# A minibinder on a MarR-type protein, one step at a time

The surface covered by this binder lay mainly along helices of the target, an HTH marR-type domain-containing protein from Pusillimonas. It included an arginine-bearing helical face, a neighboring helix flanked by a loop with proline and phenylalanine, and an aromatic patch beside a glutamate. The 63-residue minibinder met it with its second and third helices.

Target sequence: MKLDSIFDIYGSPGYLLRRGGQFVTSIFEGLATDAKVTTGQMTVLLAIYFEPGLQQLELASRLNWDEATMGGMIKRLESSGYIERRSSTRSSRGRQIYLTEEGLHLYKKIRPKILQTQRKLLKNLSTEEASTLLFLLSKLLNIETPHFTPETSKAKKSNGK

Starting binder: MLEKLKKYLKKQVKEFKKRGKSVRSLKKFSNFLLLVYIAQLTDEEQLEFADFIDEKIEEYANS

In silico complex, binder last:
């Protein structure tokens, strides 16, 4: 009789990805103690900053959110004055979403904490390991990644500065 | 190292322009570059490079 093999949950990609998400959230929450926006609100603001002019449905697809959740978030962000919707007179497309001046100001206020979060998340990885991690996570999630061309100097691989 | 990253990004922006690549692709590349090197930068250098990236993207979008 063959015994079932032991499944190592702690080494599994599902558990590791879940723990990774918990880890990055914990780092950000420790840095952003005064934030008046939720992580979800911030995520949507970041996506709009990155790609202005998306329709609500396109934004939901980019973040892999259901349409009802995105709709409620967009309404709340608009009510708070951080985003606006604009109609295009040249397109039969729905309304396009942009940051307001206040939304841009909020993004710039929280950006240092976002960057510090990423640094703390990646602090134990080399440049090569960070590049590989980002590439493989994107591939796992079927997200397009940019091509990274190795630089011509070895100084960026040293632990010097 | 910050100066090396700025110089490298300036080179890549010129290459993007030659190939007619989109603003979106430059945004993705520039942010990927920042993330790959972020552990090698101080808090001040991260913000300075992020500002530099924003500047280059705006120039690219207007060119």
């Amino acid at each position: 009789m063959k015994l079932d093999s032991i499944f190592d949950i702690y080494g599994s990609p599902g558990y590791l990805l879940r723990r990774g998400g918990q880890f990055v959230t914990s780092i950000f929450e420790g840095l952003a103690t005064d934030a008046k926006v939720t992580t979800g609100q911030m995520t949507v603001l970041l996506a709009i900053y990155f790609e202005p002019g998306l329709q609500q449905l396109e934004l939901a697809s980019r973040l892999n959110w259901d349409e009802a959740t995105m709709g409620g978030m967009i309404k709340r962000l608009e009510s708070s004055g951080y985003i606006e919707r604009r109609s295009s007179t040249r397109s039969s497309r729905g309304r396009q979403i942009y940051l307001t001046e206040e939304g841009l100001h909020l993004y710039k206020k929280i950006r240092p904490k976002i960057l510090q979060t990423q640094r703390k998340l990646l602090k134990n990885l080399s440049t090569e390991e960070a590049s590989t991690l980002l590439f493989l996570l994107s591939k796992l999630l079927n997200i397009e990644t940019p091509h990274f061309t190795p630089e011509t100097s070895k100084a960026k691989k040293s632990n010097g500065k | 190292m910050l100066e090396k990253l700025k110089k490298y990004l300036k080179k890549q922006v010129k290459e993007f322009k030659k190939r007619g690549k989109s603003v979106r692709s430059l945004k993705k590349f520039s942010n990927f570059l920042l993330l790959v090197y972020i552990a090698q930068l101080t808090d001040e250098e991260q913000l300075e490079f992020a500002d530099f990236i924003d500047e280059k993207i705006e120039e690219y979008a207007n060119s």

Every structure and binding outcome here was predicted from computer models of the complex, and none was measured. Each step made one or two substitutions in the baseline, the best binder so far, and they were carried forward only if the result ranked higher.

## Both contact helices

Step 1 combined Y37K and D43A. Binder Y37 had rested against target T127 and F148, while binder D43 touched target Q116 and formed a salt bridge with R119. The pair ranked worse than the baseline. The lysine kept only T127, and the alanine scarcely reached Q116. Losing either the aromatic contact or the charge pair could have been responsible.

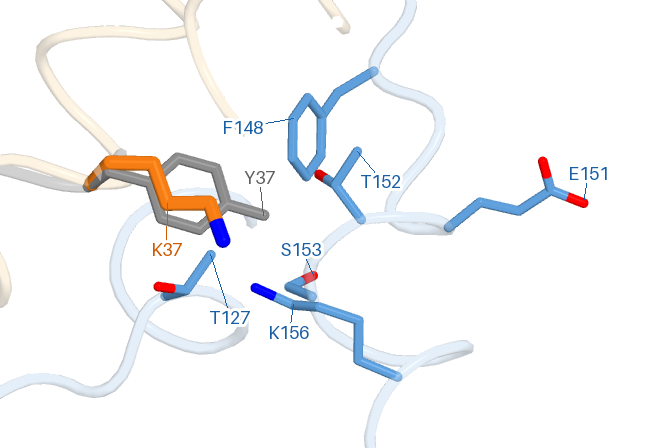
Y37K is shown near target T127 and F148, with the old side chain gray, the new one orange and target residues blue. Only one of the repeated predictions is pictured each time, with dashes for its possible hydrogen bonds; the text counts only contacts that most of the models share.

Step 2, D54E, lengthened an acid that hydrogen-bonded to target Y49 and paired with R111. The ranking hardly moved. Glutamate kept both partners and added a hydrogen bond to target Y107, whose value was perhaps offset by the cost of ordering a longer side chain.

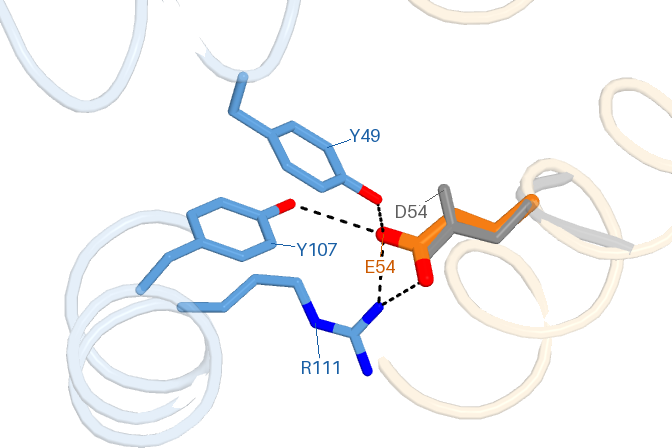
D54E is shown with target Y49, Y107 and R111.

Step 3 made V36T, at a valine lying against target T127 and S131, and D43L, at the aspartate contacting target Q116 and R119. The design came out level with the baseline. Threonine added target F148, and leucine exchanged the salt bridge for packing against target P112. The bridge therefore seemed dispensable, or at least replaceable.

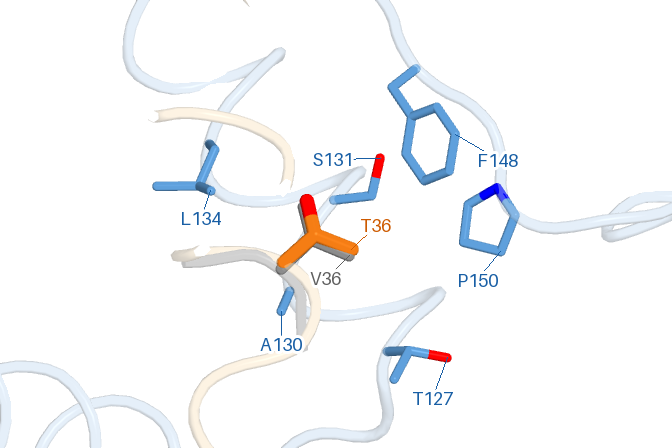
V36T is shown with target T127, S131 and F148.

Step 4 introduced I38F and Q40Y. Binder I38 had nestled among target L115, Q118 and R119, whereas binder Q40 only grazed target L125 and T127. This variant was expected to be a far weaker binder. It could not be placed reliably on the target. An aromatic ring may have been too bulky for the isoleucine's site, although the tyrosine could also have interfered.

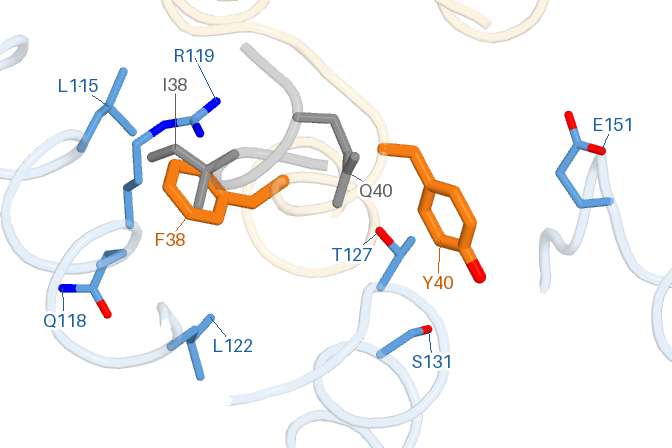
I38F and Q40Y are shown with target L115, Q118, R119 and T127.

## Beside target R111 and the aromatic patch

Step 5, A50I, enlarged an alanine that lay just within reach of target R111 and L115. It scored below the baseline. Isoleucine packed against both, but binder D51 lost its salt bridge to R111, and binder F29 and Q46 lost contact with target P146 and R119, respectively. The extra bulk probably shifted how the binder sat.

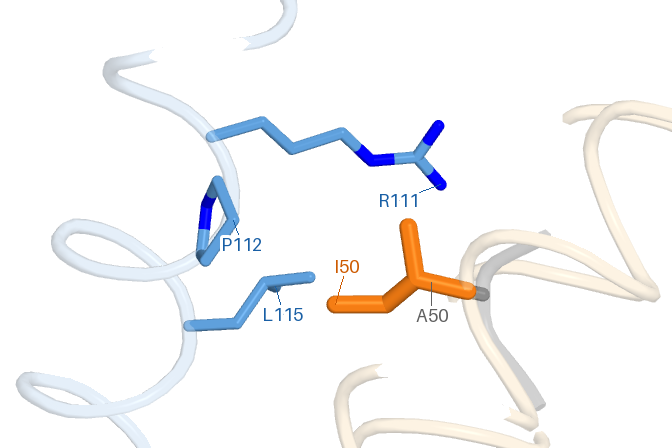
A50I is shown with target R111, P112 and L115.

Step 6 changed the same alanine with A50L and added R24W. Binder R24 had touched target F50 and formed a salt bridge with target E51, close to the like charge of target R62. The combination ranked lower. Tryptophan lay against F50 and E51 without the bridge, leucine met R111 and L115, and binder Q46 again left target R119. Crowding at position 50 fitted both results, though the tryptophan's share was unknown.

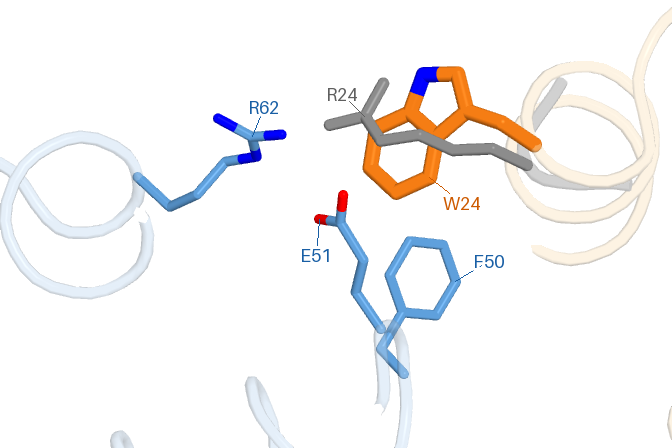
R24W is shown with target F50, E51 and R62.

## Along helix 2 and into helix 3

In step 7, V36I extended the valine beside target T127 and S131. The prediction was essentially unchanged. The new residue reached target A130 and made a backbone hydrogen bond with T127, suggesting that the site had spare room but offered little reward for filling it.

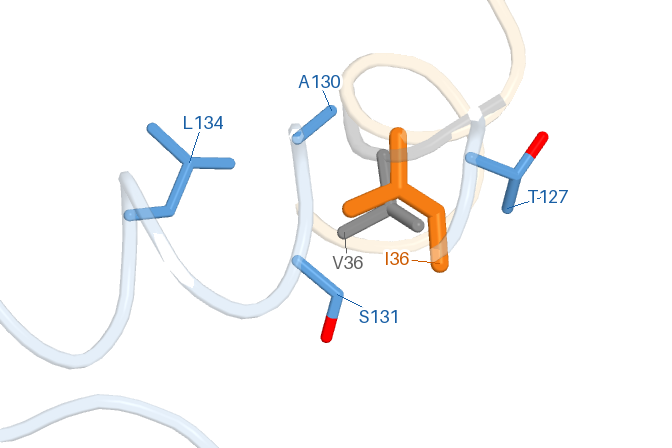
V36I is shown with target T127, A130 and S131.

Step 8, K28R, replaced a lysine that leaned on target F50 and hydrogen-bonded to the backbone of E144. It ranked alongside the baseline. Arginine preserved both interactions and also touched target P146, so either long, positive side chain apparently served.

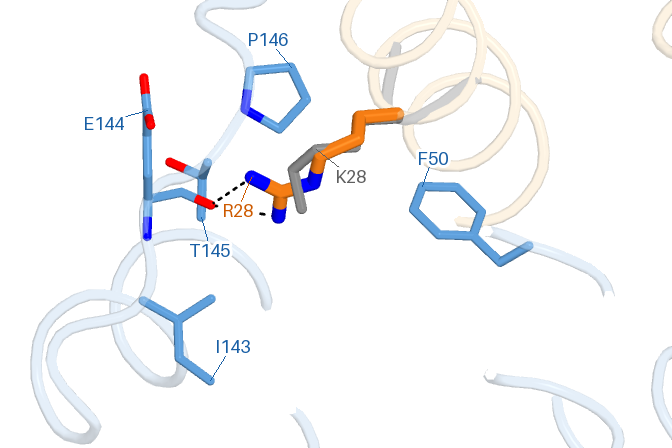
K28R is shown with target F50, E144 and P146.

Step 9 paired I38E, at the isoleucine among target L115, Q118 and R119, with D43Y, at the aspartate bridging to R119. The design came out far behind in the prediction, with no dependable bound arrangement to inspect. Burying a carboxylate in place of a hydrocarbon is costly. Both this step and step 4 removed binder I38, which pointed to that residue without isolating it.

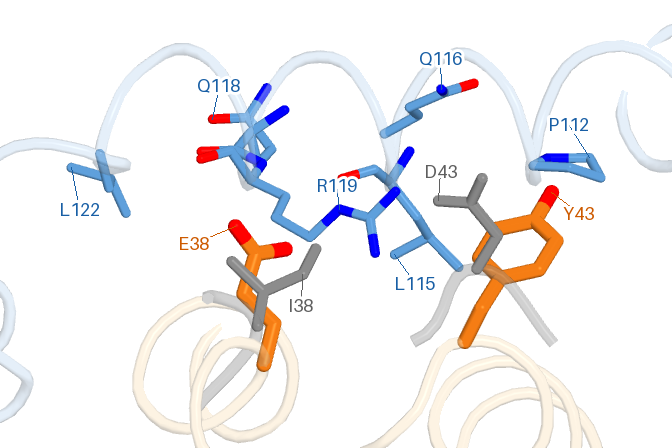
I38E and D43Y are shown with target L115, Q116, Q118 and R119.

Step 10 brought together K27I and L47F. Binder K27 had lain against target F50 and hydrogen-bonded to its backbone, and binder L47 had touched target P112. The result ranked worse. Isoleucine kept the packing but lost the hydrogen bond, phenylalanine spread onto target L115 and Q116, and binder D54 lost its bond to target Y49. The lost polar interactions may have outweighed the contacts gained here and elsewhere.

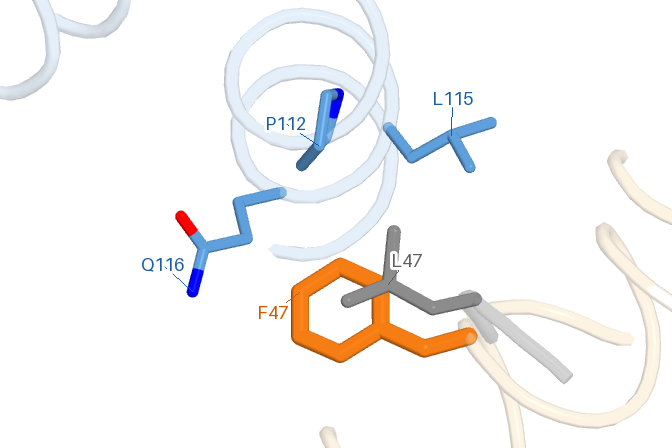
L47F is shown with target P112, L115 and Q116.

Step 11, Y37A, removed the ring that had covered target T127 and F148. The variant was expected to be a weaker binder. Alanine merely brushed T127, and farther away binder D54 lost its hydrogen bond to target Y49. The tyrosine probably helped seat the binder by packing against the ring of F148.

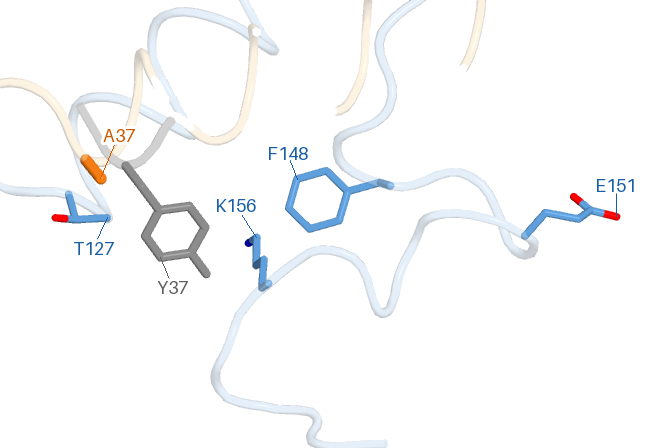
Y37A is shown with target T127 and F148.

Step 12 made D43A alone, trimming the side chain that met target Q116 and R119. It scored about the same as the baseline. Alanine had no salt bridge and little contact with Q116, so the charge pair probably contributed little, as is common when water competes for the charges. This also implicated Y37K in the decline at step 1.

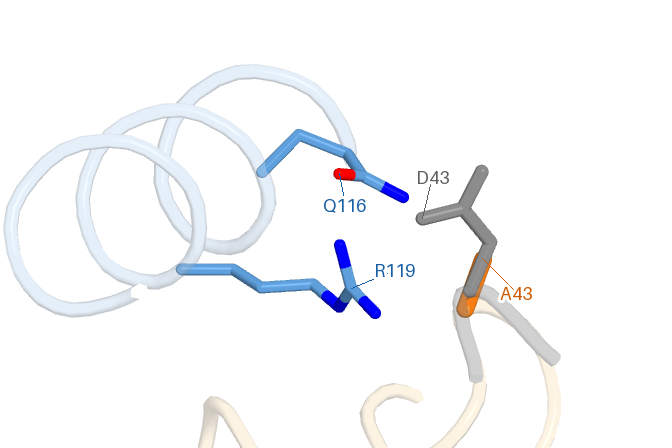
D43A is shown with target Q116 and R119.

Step 13 combined K28Y and A39W. The lysine had contacted target F50 and the E144 backbone, while the alanine lightly touched target R119, L122 and K123. The design ranked far lower, and its position on the target was uncertain. Tryptophan may not have fitted where alanine already reached the surface, but the two substitutions could not be separated.

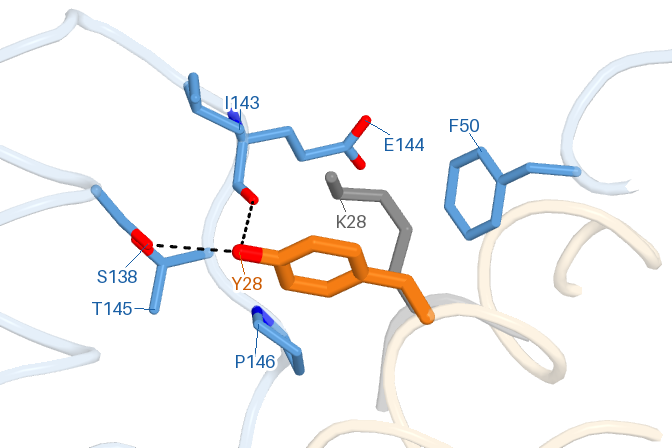
K28Y is shown with target F50, E144 and P146.

Step 14, K27D, reversed the charge of the lysine that packed against target F50 and bonded to its backbone. It came out behind in the prediction. Aspartate found no lasting partner, binder R24 lost its bridge to target E51, and binder K28 left F50. A short carboxylate cannot donate a hydrogen bond to a backbone carbonyl. Isoleucine could not either, so a long donor seemed useful here.

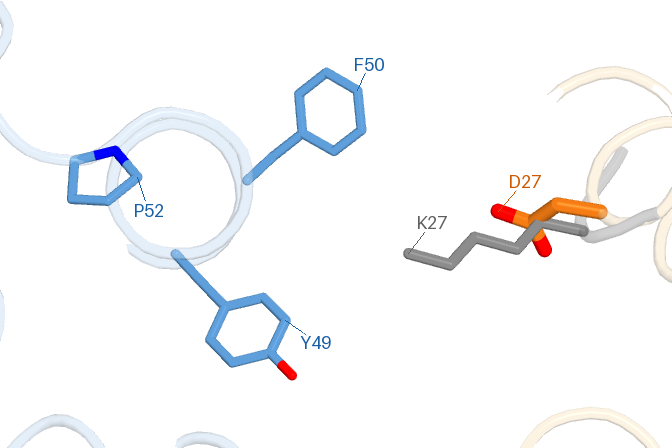
K27D is shown with target Y49, F50 and P52.

## The face of helix 3

Step 15, Q46S, shortened a glutamine that had rested on target R119. The design ranked better and became the new baseline. Serine made only glancing contact with target L115, so the contacts did not explain the gain. One possibility was that a smaller side chain let the helix settle more comfortably.

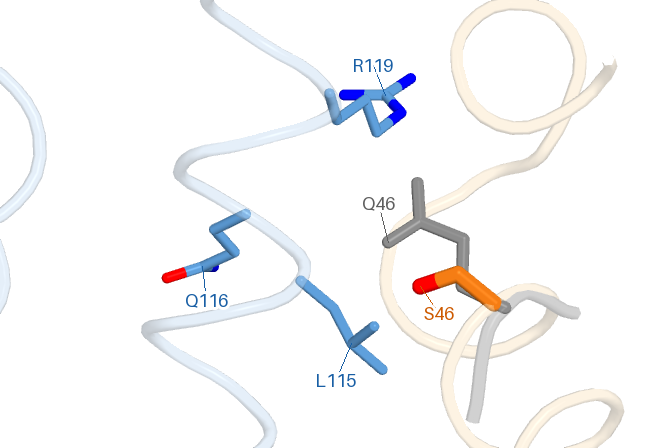
Q46S is shown with target L115, Q116 and R119.

With Q46S carried forward, step 16 added K4R and L47M. Binder K4, in helix 1, had no persistent target contact, and binder L47 now touched target P112 and L115. The ranking held steady. Arginine remained unengaged and methionine kept only P112, suggesting some latitude in the hydrophobic side chain at position 47.

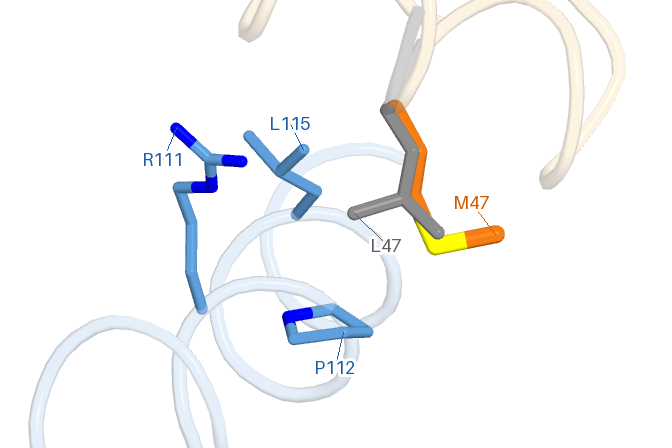
L47M is shown with target P112 and L115.

Step 17 repeated D54E on this baseline, where the aspartate still engaged target Y49 and R111. It scored neither clearly above nor below. Glutamate again held both partners and reached target Y107, reinforcing the inference that either acid suited the site.

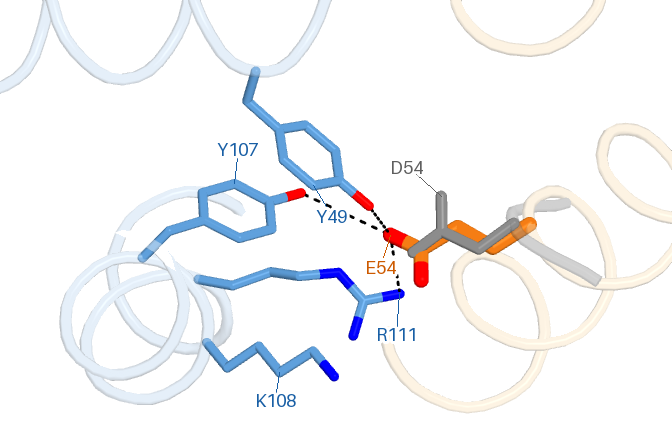
D54E is shown with target Y49, Y107, K108 and R111.

## The target's loops and adjoining helices

Step 18 joined F29A, at a ring lying on target P146, with V36T, at the valine against target T127 and S131. The design ranked on a par with the baseline. Alanine nearly lost P146, while threonine kept the valine's partners. The ring at position 29 thus appeared less important than the one at 37.

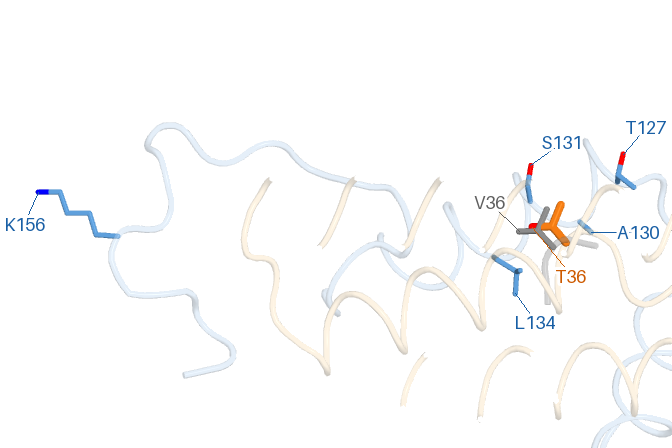
V36T is shown with target T127, A130 and S131.

Step 19 made R24Y and D51E. Binder R24 had paired with target E51 while sitting near target R62, and binder D51 had paired with target R111. This design was expected to be a stronger binder, and both substitutions were kept. Tyrosine packed against target F50 and E51, while the binder's new glutamate hardly reached R111, so both salt bridges were gone. Aromatic packing and relief of repulsion from R62 may have helped, but neither substitution was tested alone. Tryptophan had made similar contacts in step 6, where A50L may have masked any benefit.

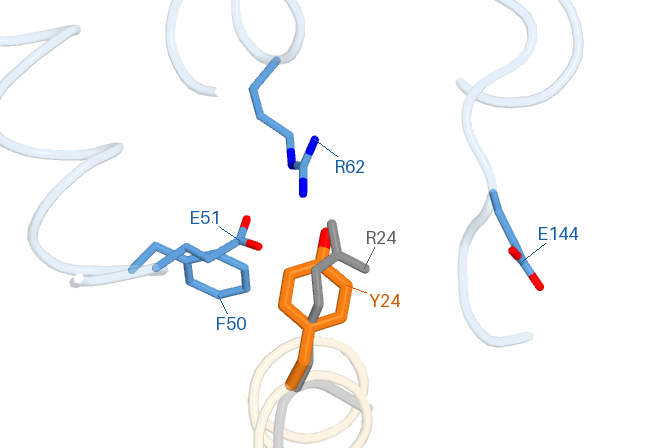
R24Y is shown with target F50, E51 and R62.

## The whole interface

The best design carried R24Y, Q46S and D51E. It ranked far higher than the starting binder, and its interface was modeled with confidence.

Final binder: MLEKLKKYLKKQVKEFKKRGKSVYSLKKFSNFLLLVYIAQLTDEESLEFAEFIDEKIEEYANS

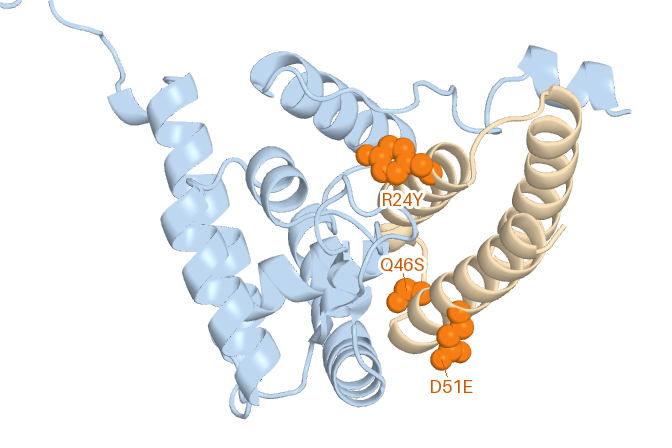
The final complex is shown with the target pale blue, the binder pale orange and the side chains changed by R24Y, Q46S and D51E as orange spheres.

The predictions favored a largely hydrophobic core on binder helix 2, with an aromatic residue at 37 against target T127 and F148 and, apparently, an aliphatic one at 38 among target L115, Q118 and R119. Binder F32 and L33 also met F148 but were never varied. At the edges, the favored designs kept a long hydrogen-bond donor at 27 for the target F50 backbone, lysine or arginine at 28, and either acid at 54 for target Y49 and R111. Serine was preferred to glutamine at 46, and tyrosine at 24 was favored together with glutamate at 51. Binder positions 29, 36 and 43 tolerated the substitutions made in the level-ranking designs.

The predictions disfavored added bulk at binder position 50, an acid at 27 and loss of the ring at 37. The steepest declines came from paired substitutions that replaced binder I38 or put large rings at 28 and 39. On this surface, extra contacts and salt bridges were poor guides to predicted binding, and a side chain's fit to the available space seemed to matter more.